Mutating a minibinder against a DUF1844 protein

The target is a DUF1844 domain-containing protein.

Target sequence: MSAEEKNPLHFHPPMADMFADEDSARFFQIVQMLQRSTMLHMGYLPDQENAFHYNLLEAKEGIEVLRMFQKKTLGNLTTQETQMLRTVISELQMQFTKAPQLHRKRQEEQAQSEVIRETFNKPQDGPVEDLSTSASSEEE

Starting binder sequence: MTDEEIRQELLRQLREIREKIREVNPKGYRYYSRKVEAAEANPGLSLEELKFLLSNMRMMYRIFKAEQ

Predicted structure:
Amino acid sequence: MSAEEKNPLHFHPPMADMFADEDSARFFQIVQMLQRSTMLHMGYLPDQENAFHYNLLEAKEGIEVLRMFQKKTLGNLTTQETQMLRTVISELQMQFTKAPQLHRKRQEEQAQSEVIRETFNKPQDGPVEDLSTSASSEEE
Amino acid sequence: MTDEEIRQELLRQLREIREKIREVNPKGYRYYSRKVEAAEANPGLSLEELKFLLSNMRMMYRIFKAEQ
């Protein structure tokens, strides 16, 4: 039956199951933590209070920290670690170029929601159907 | 599309990429099955968090597949 799910002594190994050793898992974990922080500054993820932030200077610094990390670990990473770090940096750079558009779209949706609230004494149909993002819980 | 419809579509895509991971990394399948189950069990998880998980799983699939 479910030996891993029902055994009270069984630990839930996180990323360690996917990697050659626990240090590789720690490597992936810290890269992901930096990725999340950078995405938070770009408005792609909300904070723990479900609020969105927009600070491109901090986002750029997050990307530069990852680039520095890539440079200083050169020659000491596994193939998986190298590919993961390269991919994360590339995706963050692409997201960075698109972050102003995401921010503008969110501001427009917030403004539309405020207009609807101000006119609620006489209800009107309003288009609000897209992938707008509001606060939610987080998981790692 | 409503947020709930978007959520259900993201969950469908999460399950789909999980099955792809199974073909290339059975240990990764086990790890991400727990992540997908947790996402399914938490209706308060934001769409942004679901998209982040999906993006992460797709990246890991590409990495695992390249090793074959």

All structures and binding effects described here are computed, not measured.

The first mutant carries I63Q, on the binder's third helix, where the isoleucine rests against target residues Q80, Q83 and M84. It comes out behind the starting design in the prediction. The glutamine reaches only Q80, and a salt bridge between binder R62 and target E91 disappears. A polar amide probably suits this spot less well than a hydrophobic side chain does. The starting design remains the baseline, the best design so far and the parent of the next mutant.

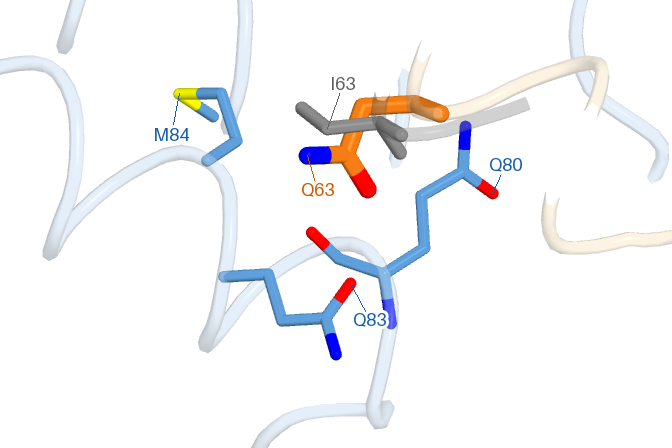
I63Q beside target Q80, Q83 and M84, with the old side chain in gray, the new one in orange and target residues in blue. Each close-up shows one of several predicted models, with close polar atoms joined by dashes; the text goes by what most predictions agree on, which may be fewer bonds.

Next come N25G, S46A and N56T together. The binder's loop residues N25 and S46 graze target M18 and P46, respectively, while N56 on the third helix brushes target Q32. The combination is predicted to boost binding and becomes the baseline. The binder shifts position: A46 settles against target P46, M60 meets target M18, and F64 meets target Q80. T56 still only brushes Q32, G25 has no stable contact, and the binder's R62 salt bridge is lost. The new seating may explain the gain, but no single mutation can take the credit.

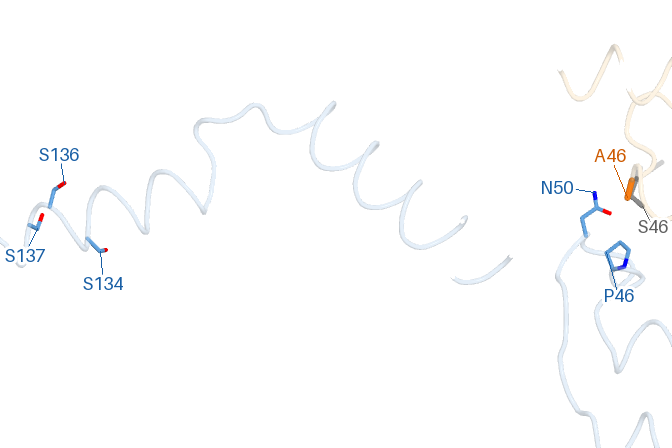
S46A, shown with target P46 and N50 among others.

F64W enlarges an aromatic residue on the third helix that lies against target M18, F19 and Q80. The mutation is expected to enhance affinity and is carried forward. The tryptophan keeps only M18 as a partner, binder M60 lets go of that methionine, and binder E67 gains a hydrogen bond to target Q80. The broader ring may cover the methionine better, though the contacts alone do not settle the reason.

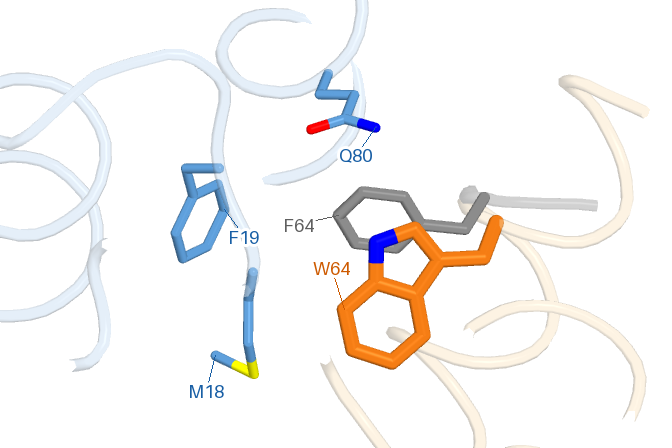
F64W with target M18, F19 and Q80.

E48Q removes the charge from a third-helix glutamate that leans on the target's Y44, L45 and F52. It is predicted to be neutral, so the baseline keeps E48. The glutamine retains the target's L45 and F52 but leaves Y44, suggesting that the length of this side chain matters more than its charge.

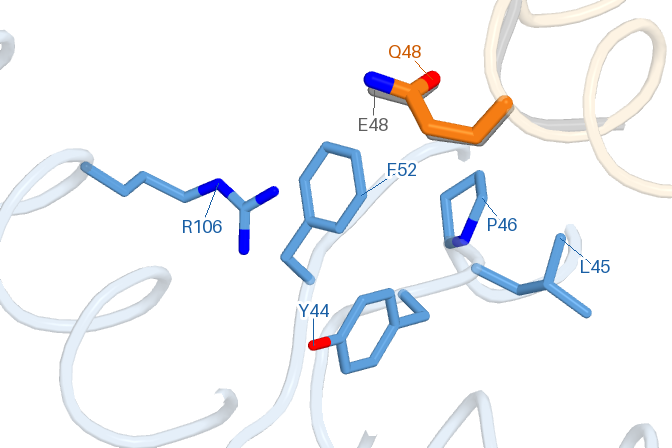
E48Q among target Y44, L45, P46, F52 and R106.

G25N returns asparagine to a binder loop position where glycine has no lasting contact with the target. This mutant comes out ahead in the prediction and becomes the baseline. N25 forms a hydrogen bond to the backbone of target M18, and binder K27 comes to rest against the same residue. The amide probably anchors the loop in a way that glycine, with no side chain, cannot. This also suggests that the earlier triple mutant gained in spite of N25G.

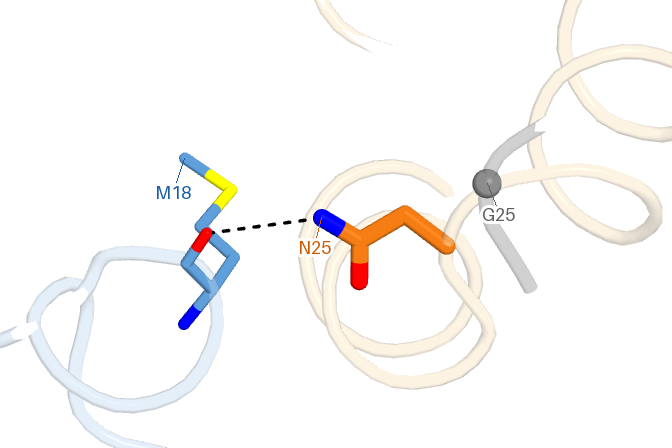
G25N next to target M18.

F52Q replaces a ring on the binder's third helix that nestles among target Q32, Q35, R36, M39 and L45. The mutant is far less likely to bind, by the model, and is set aside. Of those partners, the glutamine keeps only M39, and a new salt bridge from binder E48 to target R106 does not compensate. The phenyl ring seems to fill a pocket lined by hydrophobic residues and the carbon stems of polar ones, a poor setting for a flexible amide.

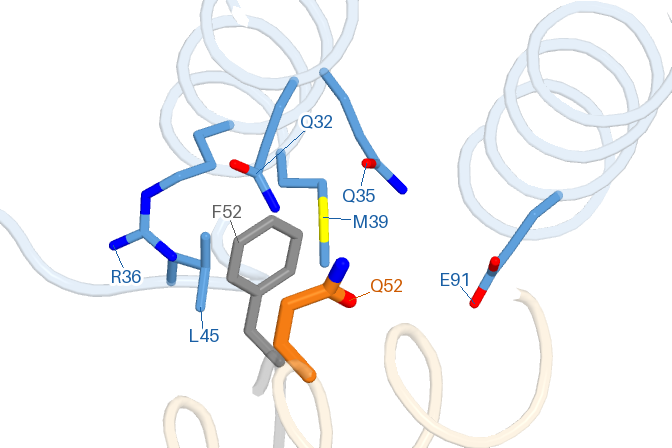
F52Q with target Q32, Q35, R36, M39, L45 and E91.

On the second helix, S33N changes a serine that has no steady partner on the target. Predicted binding is about the same, and the baseline stands. The asparagine finds no partner either. The hydrogen bond from binder E67 to target Q80 drops out, which hints that it contributes little by itself.

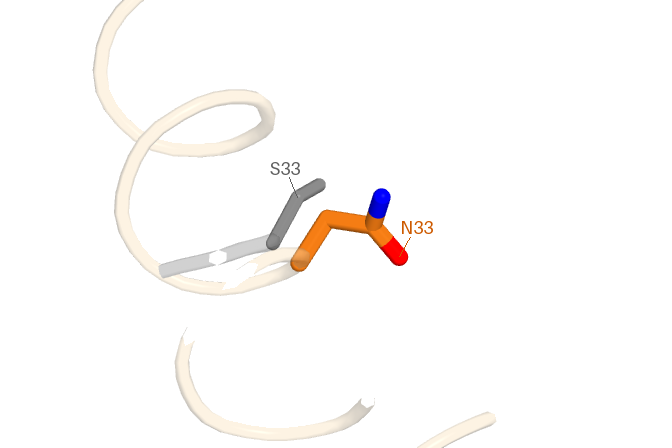
S33N, with no target residue near enough to draw.

K51R, F52A and R58K all fall on the third helix. Neither K51 nor R58 engages the target, while binder F52 occupies the pocket around target M39 and L45. The trio is predicted to diminish binding and is not kept. A52 only skims those two residues, and R51 and K58 make no stable contacts. Elsewhere, binder E48 pairs with target R106 and binder E49 meets target L45. Losing the ring is the likeliest cause, given F52Q, although this mutant does not isolate it.

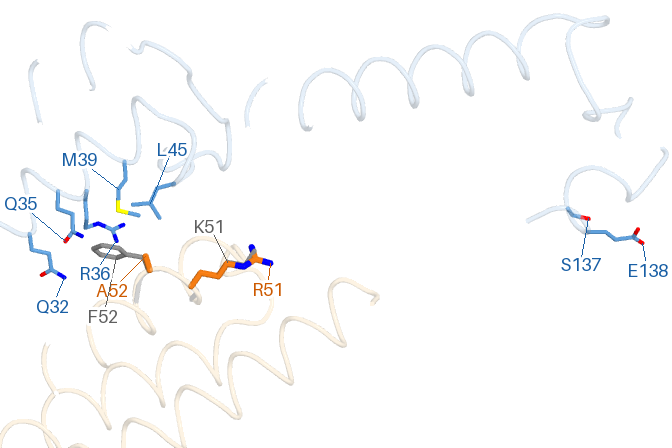
F52A and K51R, with target residues including Q32, Q35, R36, M39 and L45.

Another mutant combines R34E, R58P and I63S. The two arginines, on the second and third helices, have no steady target contact, whereas I63 sits against target Q80, Q83 and M84. It falls far behind the baseline in the prediction. S63 barely reaches Q80 and Q83, E34 and P58 stay out of contact, and binder A46 loses target P46. Proline may distort the third helix, and serine gives up hydrophobic surface, but the effects of the three mutations cannot be separated.

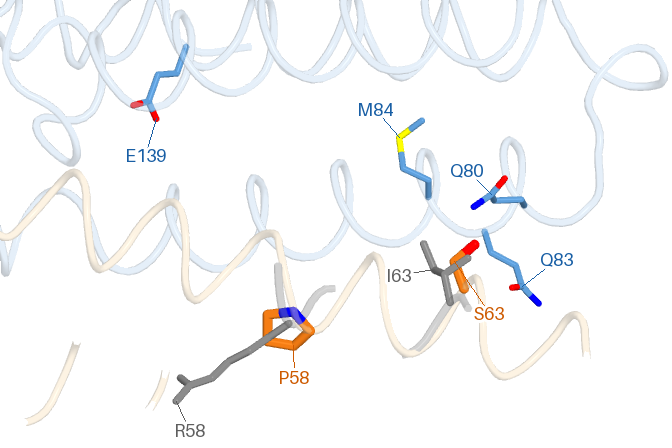
I63S and R58P with target Q80, Q83, M84 and E139.

T56L, W64N and E67I also arrive as a set. In the baseline, T56 lightly touches target F28 and Q32, W64 lies on target M18, and E67 hydrogen-bonds to target Q80. Together they are expected to reduce affinity sharply, and none is retained. L56 grazes target Q32 and Q35, N64 leaves M18 for a glancing contact with Q80, and I67 rests on Q80 without the hydrogen bond. Binder K27 also loses M18, and binder F52 loses Q32. Uncovering the methionine plausibly accounts for part of the drop.

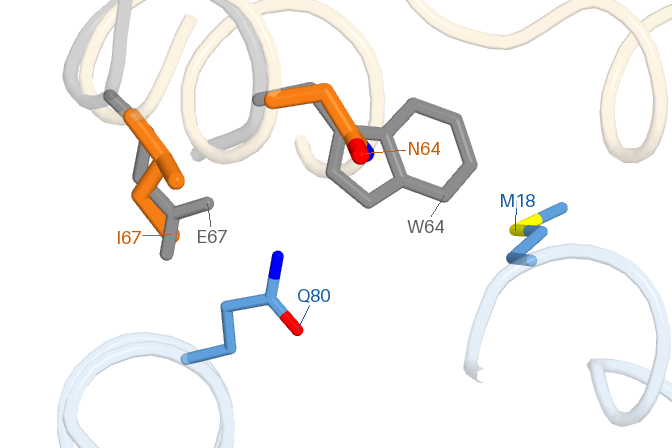
E67I and W64N with target M18 and Q80.

Q8E puts a negative charge on the first helix, at a position with no lasting target contact. The prediction is essentially level, so Q8 stays. The glutamate is likewise out of contact, which probably explains why its charge matters so little.

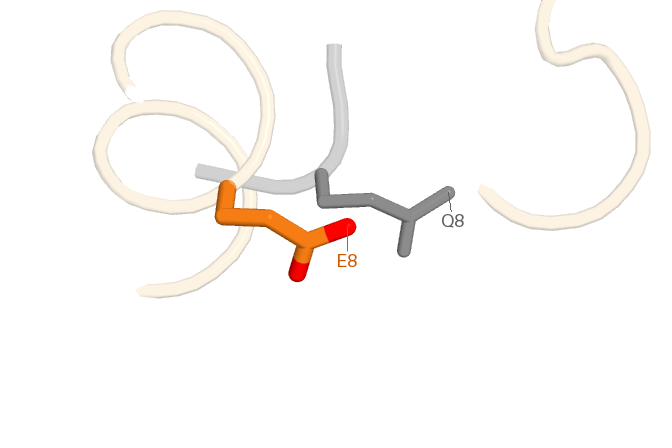
Q8E, with no target residue within drawing range.

W64Y swaps one aromatic residue for another where the binder covers target M18. The change is predicted to be deleterious, and tryptophan is kept. Tyrosine only brushes M18, and binder K27 loses its contact there too. With phenylalanine and tyrosine both ranking below tryptophan, the larger double ring appears to matter more than aromatic character alone.

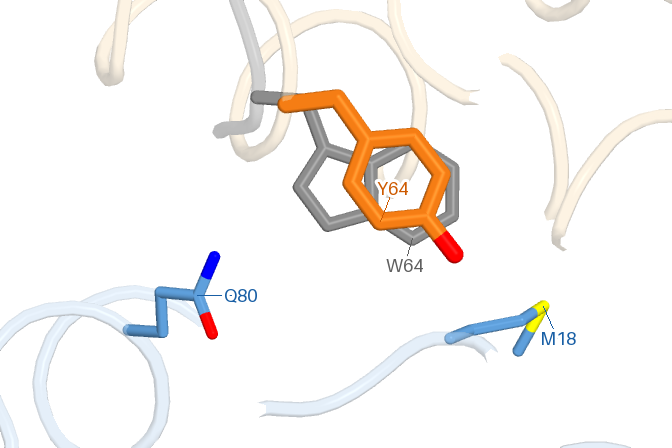
W64Y beside target M18 and Q80.

Y31P alters a second-helix tyrosine that lies across target M15 and M18. It is predicted to diminish binding greatly, leaving the baseline in place. The proline makes no stable target contact, and binder K27 again comes away from M18. Aromatic rings pair well with methionine, and proline lacks the backbone NH that a helix uses for hydrogen bonding, so both lost packing and a disturbed helix may contribute.

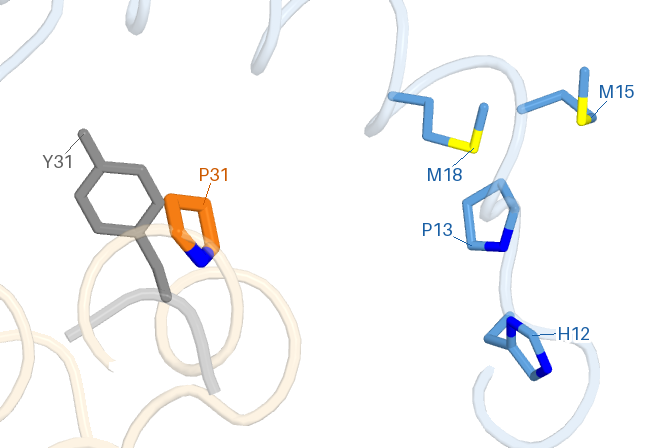
Y31P with target H12, P13, M15 and M18.

One position earlier, R30Q takes the charge off an arginine with no consistent target partner. Expected affinity hardly moves, and the mutation is not adopted. The glutamine has no partner either, so this position seems to lie outside the interface despite neighboring binder Y31.

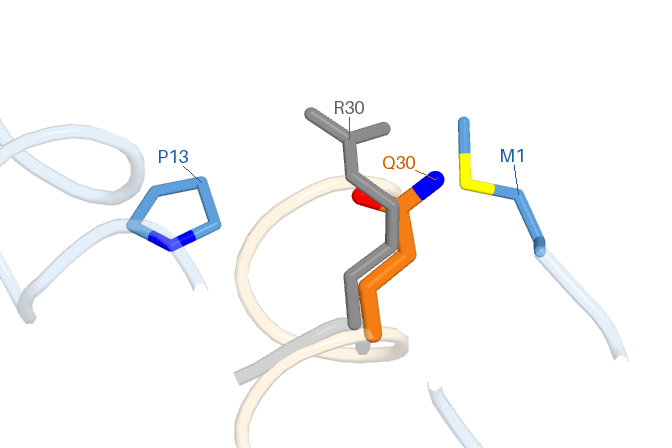
R30Q with target M1 and P13.

D3G removes a side chain near the start of the first helix, where the aspartate does not engage the target. The mutant ties with the baseline in the prediction and is not carried forward. Glycine makes no steady contact, and any extra flexibility is probably easy to tolerate so near the end of the chain.

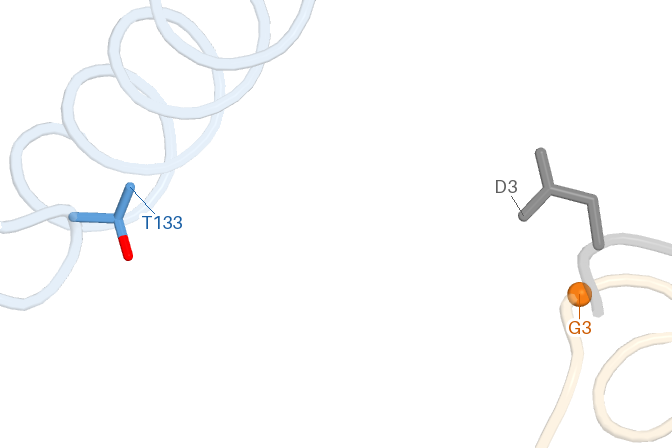
D3G with target T133.

D3T, I63V and E67D change that same aspartate along with two interface residues: I63, which touches target Q80, Q83 and M84, and E67, which hydrogen-bonds to Q80. The set is predicted to be neutral, and the baseline holds. T3 has no stable contact, D67 preserves the hydrogen bond, and V63 touches only Q80. Glutamine at position 63 had that same reduced reach and fell behind, so hydrophobic character may be what counts there, though the accompanying mutations blur the comparison.

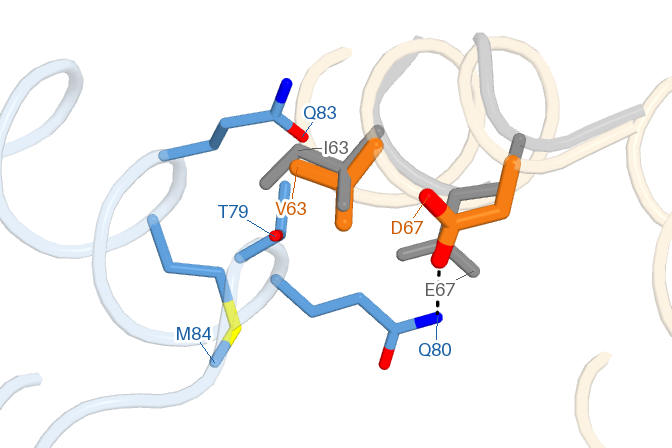
I63V and E67D with target T79, Q80, Q83 and M84.

D3L places a hydrophobic side chain where the binder's aspartate has no steady target contact. By the model, this mutant is about as likely to bind as the baseline, which keeps D3. The leucine does not engage the target, and a salt bridge that appears between binder E48 and target R106 brings no evident benefit.

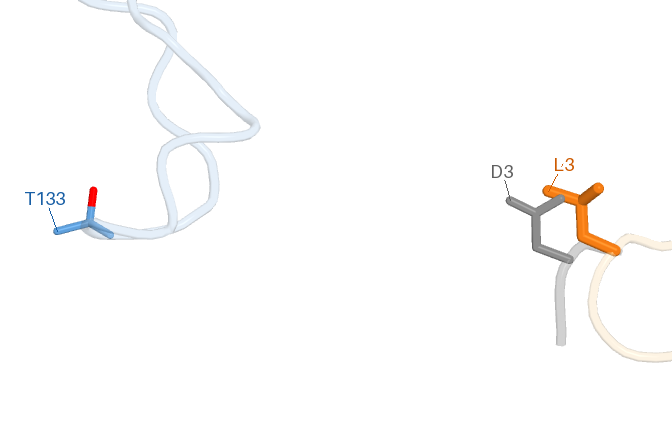
D3L with target T133.

L47R introduces a positive charge on the third helix, replacing a leucine with no lasting target partner. Predicted binding is little changed, and the baseline stays. The arginine also makes no stable contact, the likely reason it is tolerated.

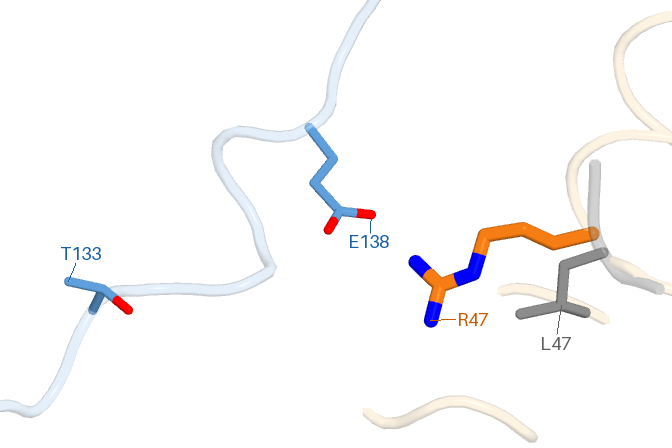
L47R with target T133 and E138.

The best design overall is the baseline reached with G25N. It differs from the starting design by S46A, N56T and F64W, and comes out far ahead of it in the prediction, with a confidently modelled interface.

Final binder sequence: MTDEEIRQELLRQLREIREKIREVNPKGYRYYSRKVEAAEANPGLALEELKFLLSTMRMMYRIWKAEQ

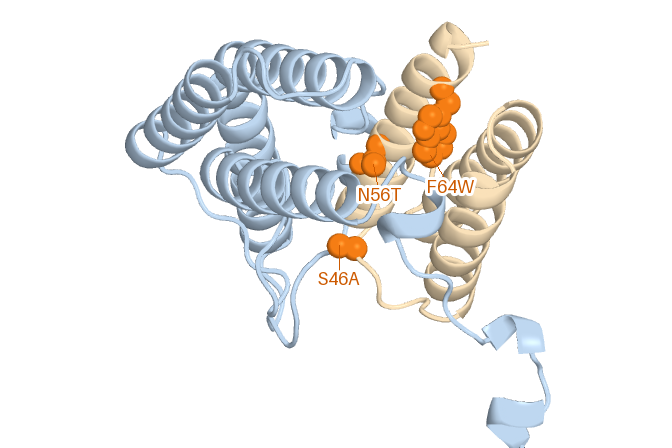
The whole final complex, with the target in pale blue, the binder in pale orange and the side chains that differ from the start as orange spheres.

Against this target, the predictions favor aromatic side chains at two sites. One is the pocket formed by target Q32, Q35, R36, M39 and L45, which takes the binder's F52. The other centers on target M18, where the preferred binder residues are tyrosine at 31, tryptophan at 64 and an asparagine at 25 that hydrogen-bonds to the target backbone. Binder K27 and Y32 lie against the same methionine.

The predictions also favor a branched hydrophobic residue at binder position 63, facing target Q80, Q83 and M84. A46, against target P46, and T56 belong to the best design, but their separate contributions are unknown. Binder position 48 accepts glutamate or glutamine, and 67 appears to accept either acidic residue. Other modelled contacts go untested by mutation: binder M59 with target M84, T87 and V88, binder M60 with target F19 and F28, the salt bridge from binder E49 to target R36, and the hydrogen bond from binder S55 to target E91.

By the model, the changes to avoid are small or polar replacements at binder positions 52 and 63, smaller side chains at 64, and proline within the helices that meet the target. The substitutions tried at binder positions 3, 8, 30, 33 and 47, which have no steady contact with the target, make little predicted difference.